Client: The target is antibiotic biosynthesis monooxygenase from Rhodobacterales, or possibly one domain of it: MQLLCRHDLTDFDAWKAAFDQAAEERRNAGLTVLQAWREADRETRIFVLYEVNVRDKAETYLATEARLMAGRAGVTDSSHHFLQTL

The starting minibinder is: SEEEEGGMSPQIREFFEMVKEDIRRGDRRALRKDREALKIVIKSGPPRARREARKLLREVERLLQ

Modelled complex:
Amino acid sequence: MQLLCRHDLTDFDAWKAAFDQAAEERRNAGLTVLQAWREADRETRIFVLYEVNVRDKAETYLATEARLMAGRAGVTDSSHHFLQTL
Amino acid sequence: SEEEEGGMSPQIREFFEMVKEDIRRGDRRALRKDREALKIVIKSGPPRARREARKLLREVERLLQ
Repeated sequence: MQLLCRHDLTDFDAWKAAFDQAAEERRNAGLTVLQAWREADRETRIFVLYEVNVRDKAETYLATEARLMAGRAGVTDSSHHFLQTL
Repeated sequence: SEEEEGGMSPQIREFFEMVKEDIRRGDRRALRKDREALKIVIKSGPPRARREARKLLREVERLLQ
């Protein structure tokens, strides 16, 4: 199972610092970063793809982290999509 | 893990403190977003976090009505 997250940013460096600081918390939530991108024509939008090992832990982490980041890390909007292979 | 059985993680505690502050301020736009996140914690969080999230959700829903 994969998780695709989108973040709209006002401050990429602030997001990147917070993201890097949260590596242990993500590992404990069973999330492994597979890839990250910036949208080609929108420098303020990034995507991160994760492998999901424990769905419930990942859901709780994302719900709480998304609210905290919106207040602190220059993230103005986010979406999260749990994906299954067709 | 220790957080699932004996306590809440620092991140979950920080989230709850943010929700309590949003309640004190009456920030309805933030409270609508907090409501959705609280529902997820109730569904998927560890037992202690689920209980606290239910308490906070009742307060948030009262303020949004």

Consultant: All structures and outcomes here come from computation, and none has been measured.

Client: The binder's Asp34, in helix 3, forms a salt bridge with the target's Arg67. What does glutamate do in its place?

Consultant: Computed binding goes down. Glu34 keeps the bridge and packs against Arg67, but the binder's Lys33 loses its contact there. The extra methylene may crowd a spot that suits the shorter acid.

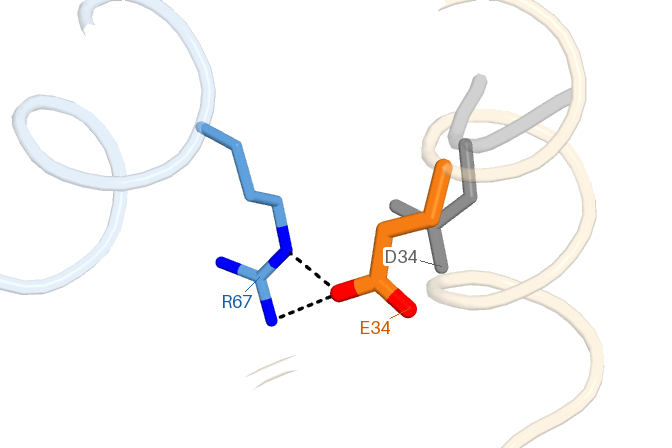
Glutamate in place of Asp34 beside Arg67, with the old side chain gray, the new one orange and target residues blue. Each close-up shows one of several predicted models, with close polar atoms joined by dashes; the description keeps to bonds found in a majority of the models.

Client: Asp22, in helix 2, also pairs with the target's Arg67. What about isoleucine in its place?

Consultant: Predicted affinity is higher, making this the best design so far. Ile22 only grazes Arg67, while the binder's Gln11 gains contact with the target's Leu68 and its Glu14 stops packing against Arg72. That salt bridge seems dispensable, though the contacts don't clearly explain the gain.

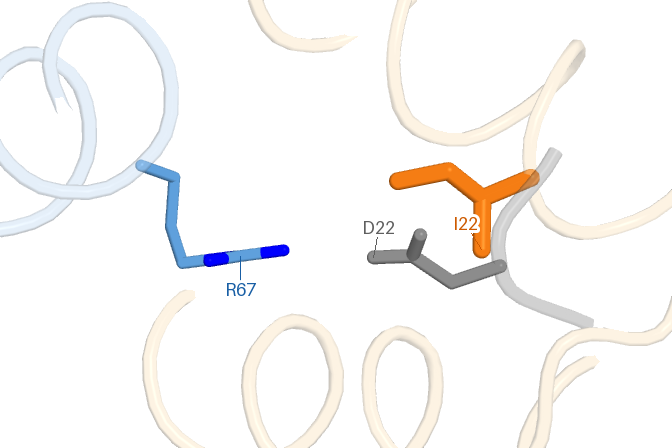
Isoleucine in place of Asp22, near the target's Arg67.

Client: Keeping Ile22, what about isoleucine in place of Ala37, which rests against the target's Ala63 and Arg67?

Consultant: The predicted effect is negative. Ile37 also reaches the target's Thr64, but the binder's Ile40 loses Glu59, and its Gln11 shifts its packing from Leu68 to Glu65. Added bulk probably nudges the binder out of a close fit.

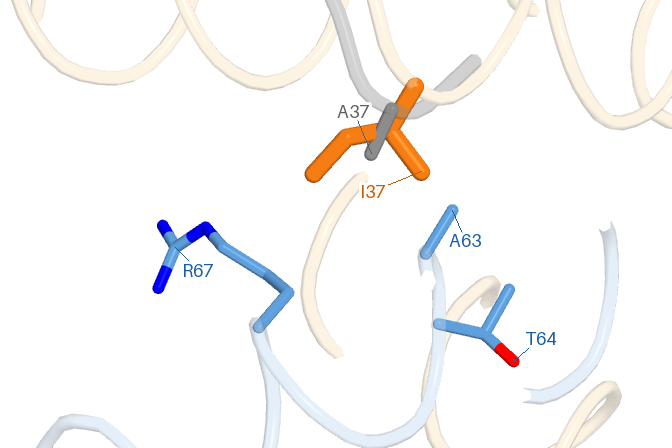
Isoleucine in place of Ala37, with the target's Ala63, Thr64 and Arg67.

Client: In helix 2, Gln11 touches the target's Tyr61 and Leu68 and hydrogen-bonds to Thr64 and Glu65. Phe15 lies against Thr64, Arg67 and Leu68. Suppose isoleucine goes in place of Gln11 and serine in place of Phe15?

Consultant: Computed binding goes down sharply, and the binder can no longer be placed reliably. Losing both the polar amide and the aromatic ring plausibly removes its anchor, but their shares can't be separated.

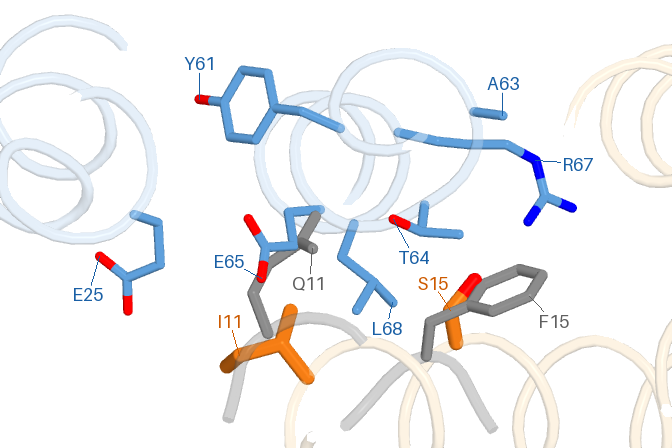
Isoleucine in place of Gln11 and serine in place of Phe15, with target residues including Tyr61, Thr64 and Leu68.

Client: Val41 in helix 3 just brushes the target's Thr60 and Thr64. How does isoleucine fare in its place?

Consultant: Predicted affinity is much lower. Ile41 and the binder's Gln11 now pack against Thr64, but Gln11 loses Leu68 and Ala37 loses the target's Arg67. Even one more carbon may act as a wedge here.

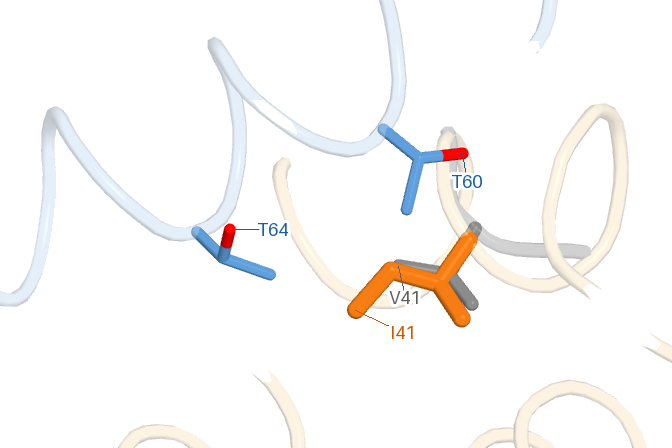
Isoleucine in place of Val41, facing the target's Thr60 and Thr64.

Client: And arginine in place of Ile40, which packs against the target's Glu59 and Ala63?

Consultant: Predicted binding is greatly reduced. Arg40 keeps both contacts and adds a salt bridge to Glu59. However, the binder's Ser44 and Gly45 lose hydrogen bonds to Glu59 and Thr60 respectively, and its Ala37 leaves Arg67. The long, charged side chain appears to unseat the end of helix 3.

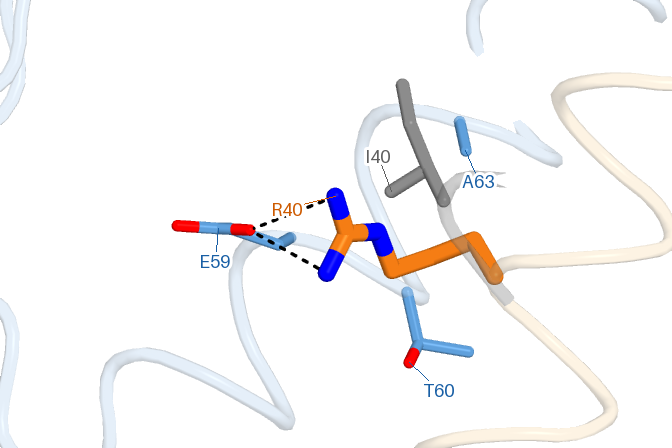
Arginine in place of Ile40, with the target's Glu59, Thr60 and Ala63.

Client: What about phenylalanine in place of Gln11, with its packing and its hydrogen bonds to the target's Thr64 and Glu65?

Consultant: Computed binding goes down. The ring touches the target's Glu25, Tyr61, Thr64, Glu65 and Leu68 but cannot make those hydrogen bonds. Broader packing seems a poor substitute in this partly polar patch.

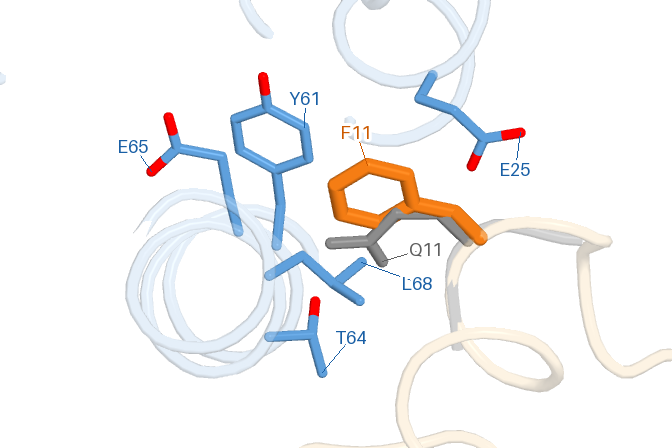
Phenylalanine in place of Gln11, among the target's Glu25, Tyr61, Thr64, Glu65 and Leu68.

Client: Then asparagine in place of Gln11, with the same starting contacts?

Consultant: Here the predicted effect is negative. Asn11 keeps both hydrogen bonds and touches the target's Glu25, but no longer packs against Tyr61 or Leu68. Glutamine's length probably matters along with its amide.

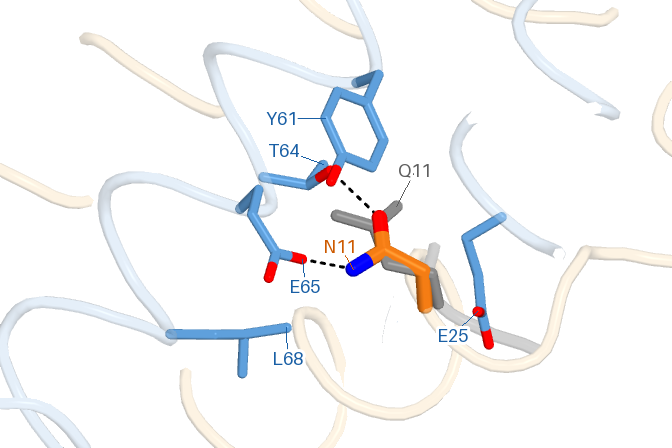
Asparagine in place of Gln11, with the target's Glu25, Tyr61, Thr64, Glu65 and Leu68.

Client: Lys43 has only a glancing contact with the target's Glu59. What does histidine do in its place?

Consultant: Predicted binding is essentially unchanged. His43 has no lasting contact with the target, suggesting the lysine contributes little. The best design so far keeps Lys43.

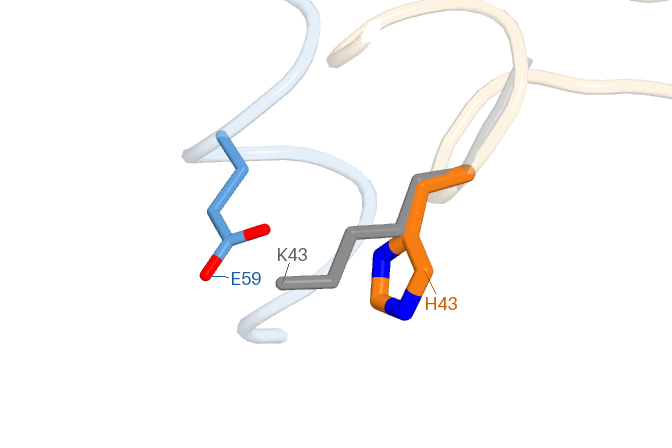
Histidine in place of Lys43, near the target's Glu59.

Client: Consider leucine in place of Gln11, whose amide bonds to the target's Thr64 and Glu65, with glutamate in place of Met18, which lies against Arg67 and Leu68.

Consultant: Predicted affinity is lower. Leu11 packs against the target's Glu25, Glu65 and Met69 without hydrogen bonding, and Glu18 hardly reaches Arg67. The binder's Ser9 gains a bond to Glu65, but its Phe15 loses Arg67 and Leu68, and its Lys33 loses Arg67. Either the missing amide or the loss of nonpolar packing could be responsible.

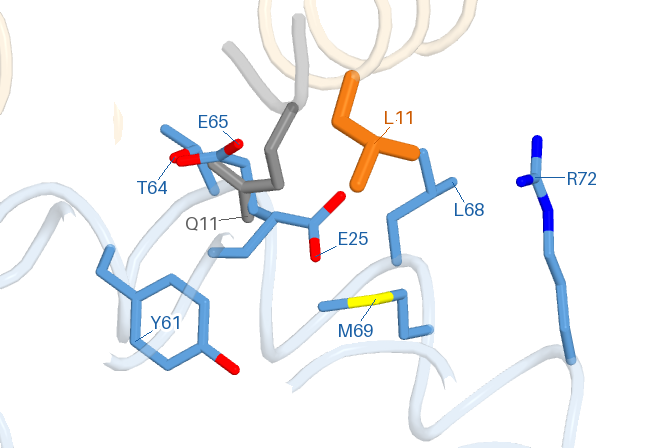
Leucine in place of Gln11, with target residues including Glu25, Glu65 and Met69.

Client: Glu14 touches the target's Leu68 and forms a salt bridge with Arg72. What about alanine in its place?

Consultant: The predicted effect is about neutral, and Glu14 stays. Ala14 still touches Leu68, though the binder's Gln11 no longer does. The lost bridge seems worth little, perhaps because water competes for both charges.

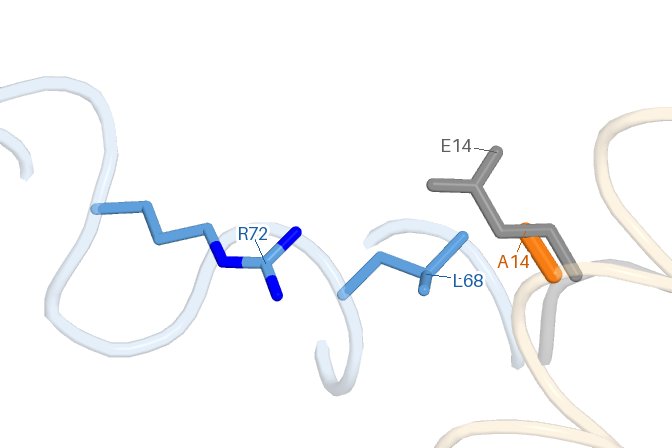
Alanine in place of Glu14, with the target's Leu68 and Arg72.

Client: Next come leucine in place of Met18, against the target's Arg67 and Leu68, and threonine in place of Ser44. That serine touches Asp56, hydrogen-bonds to Glu59 and bonds to Thr60 through its backbone.

Consultant: Computed binding goes up, and both changes join Ile22 in the best design so far. Leu18 keeps methionine's contacts. Thr44 packs against Asp56 and Glu59, retains the backbone bond, and trades the hydrogen bond to Glu59 for another to Thr60. The binder's Ser9 now bonds to the target's Glu25, its Gln11 packs against Glu65 instead of bonding, and its Phe15 loses Leu68. Less flexible side chains may help, but neither change can be credited alone.

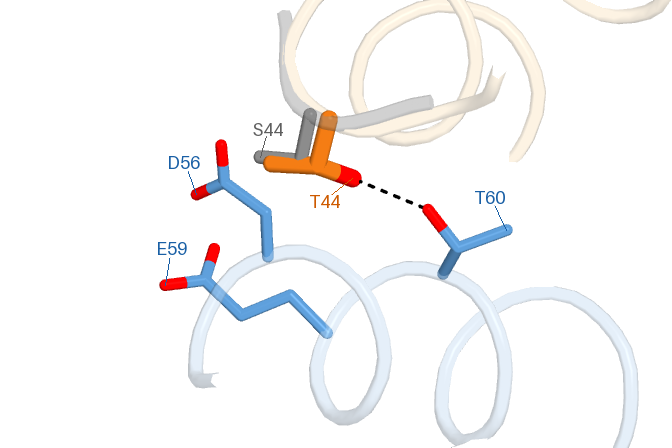
Threonine in place of Ser44, with the target's Asp56, Glu59 and Thr60.

Client: On that design, what about aspartate in place of Glu2, which has no stable target contact from helix 1?

Consultant: Predicted affinity is about the same, so Glu2 remains. Asp2 also stays off the target and carries the same charge, which probably explains it.

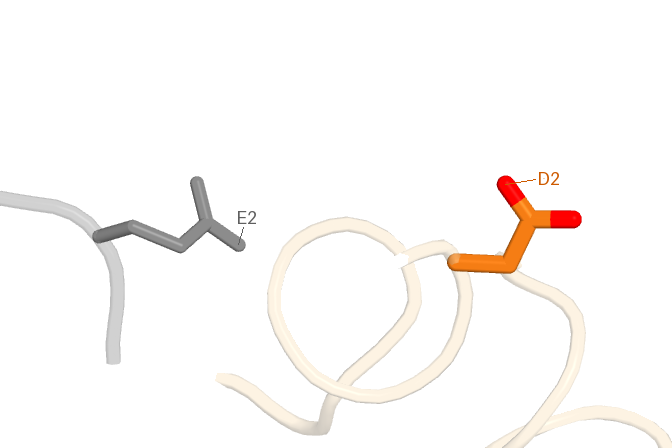
Aspartate in place of Glu2, with the old binder laid onto the new pose and no target residue close enough to draw.

Client: And threonine in place of Ile40, against the target's Glu59 and Ala63?

Consultant: Computed binding holds roughly level, and Ile40 is kept. Thr40 preserves both contacts. Considering arginine's result, a compact, branched shape may matter more here than being strictly nonpolar.

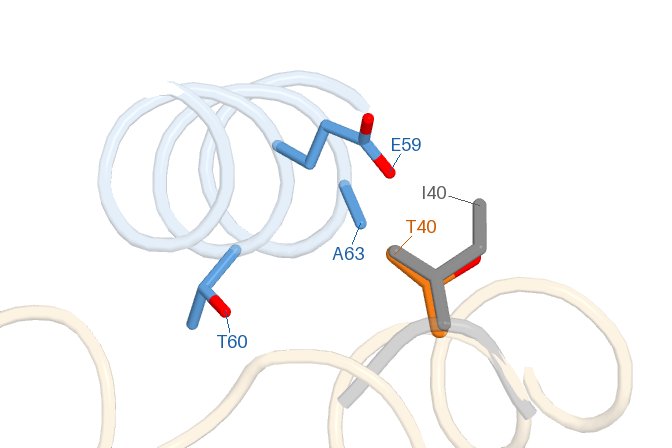
Threonine in place of Ile40, with the target's Glu59, Thr60 and Ala63.

Client: Arg29 in helix 3 makes no persistent contact with the target. What does glutamate do in its place?

Consultant: Predicted binding is improved, so Glu29 is carried forward. It makes no steady contact either, but the binder's Lys33 no longer holds its positive charge close to the target's Arg67, and Gln11 gains a backbone hydrogen bond to the target's Glu25. An acid one helical turn away may draw the lysine's tip aside and ease repulsion.

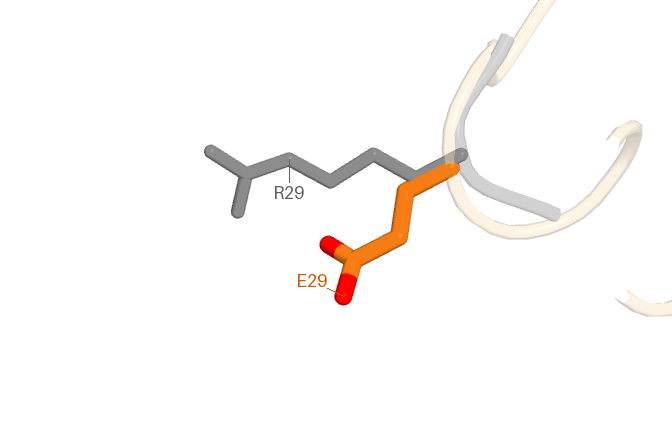
Glutamate in place of Arg29, with no target residue close enough to draw.

Client: What about lysine in place of Phe15, now against the target's Thr64 and Arg67, with valine in place of Thr44, which touches Asp56 and Glu59 and bonds twice to Thr60?

Consultant: The predicted effect is strongly negative, with no dependable bound arrangement. Lysine would bring positive charge near Arg67, and valine lacks threonine's hydroxyl. Both designs that lose a reliable pose replace Phe15, which hints at its importance, but each carries a second change.

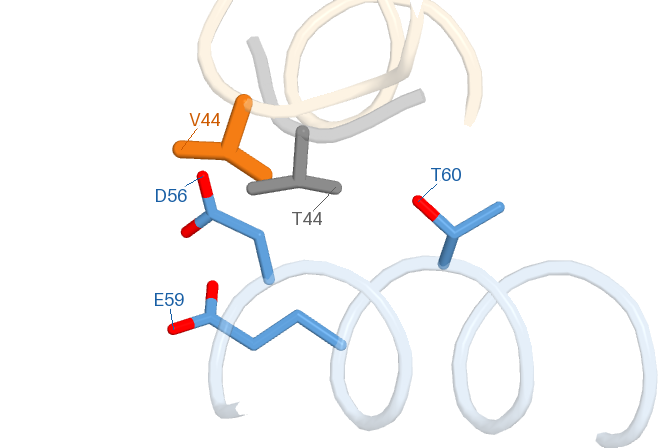
Valine in place of Thr44, laid onto the earlier design's pose, with the target's Asp56, Glu59 and Thr60.

Client: How about aspartate in place of Glu14, which touches the target's Leu68 and pairs with Arg72?

Consultant: Predicted binding is much the same, and Glu14 stays. Asp14 keeps both interactions. Together with alanine's result, this suggests a tolerant position.

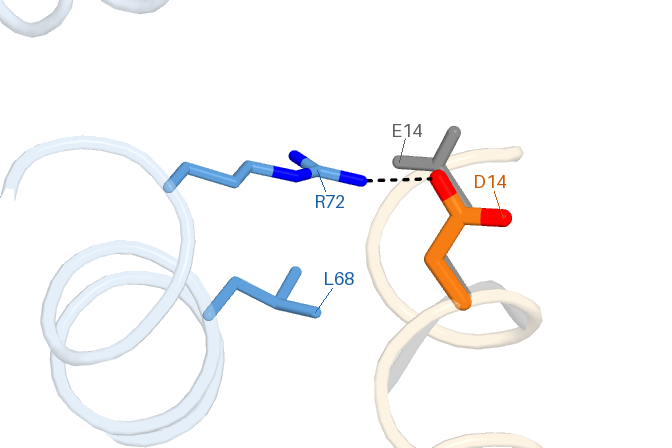
Aspartate in place of Glu14, with the target's Leu68 and Arg72.

Client: Which design is best overall?

Consultant: The one with Leu18, Ile22, Glu29 and Thr44. Its predicted affinity is much higher than the starting design's, and its interface is modelled with confidence. Its sequence is: SEEEEGGMSPQIREFFELVKEIIRRGDREALRKDREALKIVIKTGPPRARREARKLLREVERLLQ

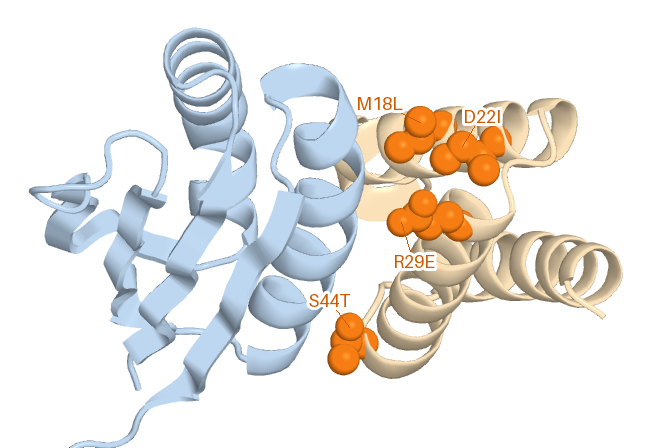
The final complex, with the target pale blue, the binder pale orange and side chains that differ from the start as orange spheres.

Client: So what does this target want from a binder?

Consultant: The predictions favor binder helices 2 and 3 fitting closely against the target's helical stretch from Asp56 to Arg72. On helix 2, they favor glutamine at position 11, long enough to reach the target's Tyr61 and Leu68 while hydrogen-bonding to Thr64. Phe15 and a nonpolar residue at 18 probably supply the packing around Arg67, though neither is changed alone. Isoleucine is preferred to aspartate at 22.

On helix 3, they favor aspartate at 34 to pair with the target's Arg67, glutamate over arginine at 29, and a compact branched residue at 40. Thr44 and the Gly45 backbone hold the target's Thr60. Binder positions 2, 14 and 43 tolerate the changes tried.

They disfavor extra bulk at binder positions 34, 37 and 41, arginine at 40, and a shorter or nonpolar residue at 11. An added contact or salt bridge is not expected to help here if it disturbs the surrounding fit.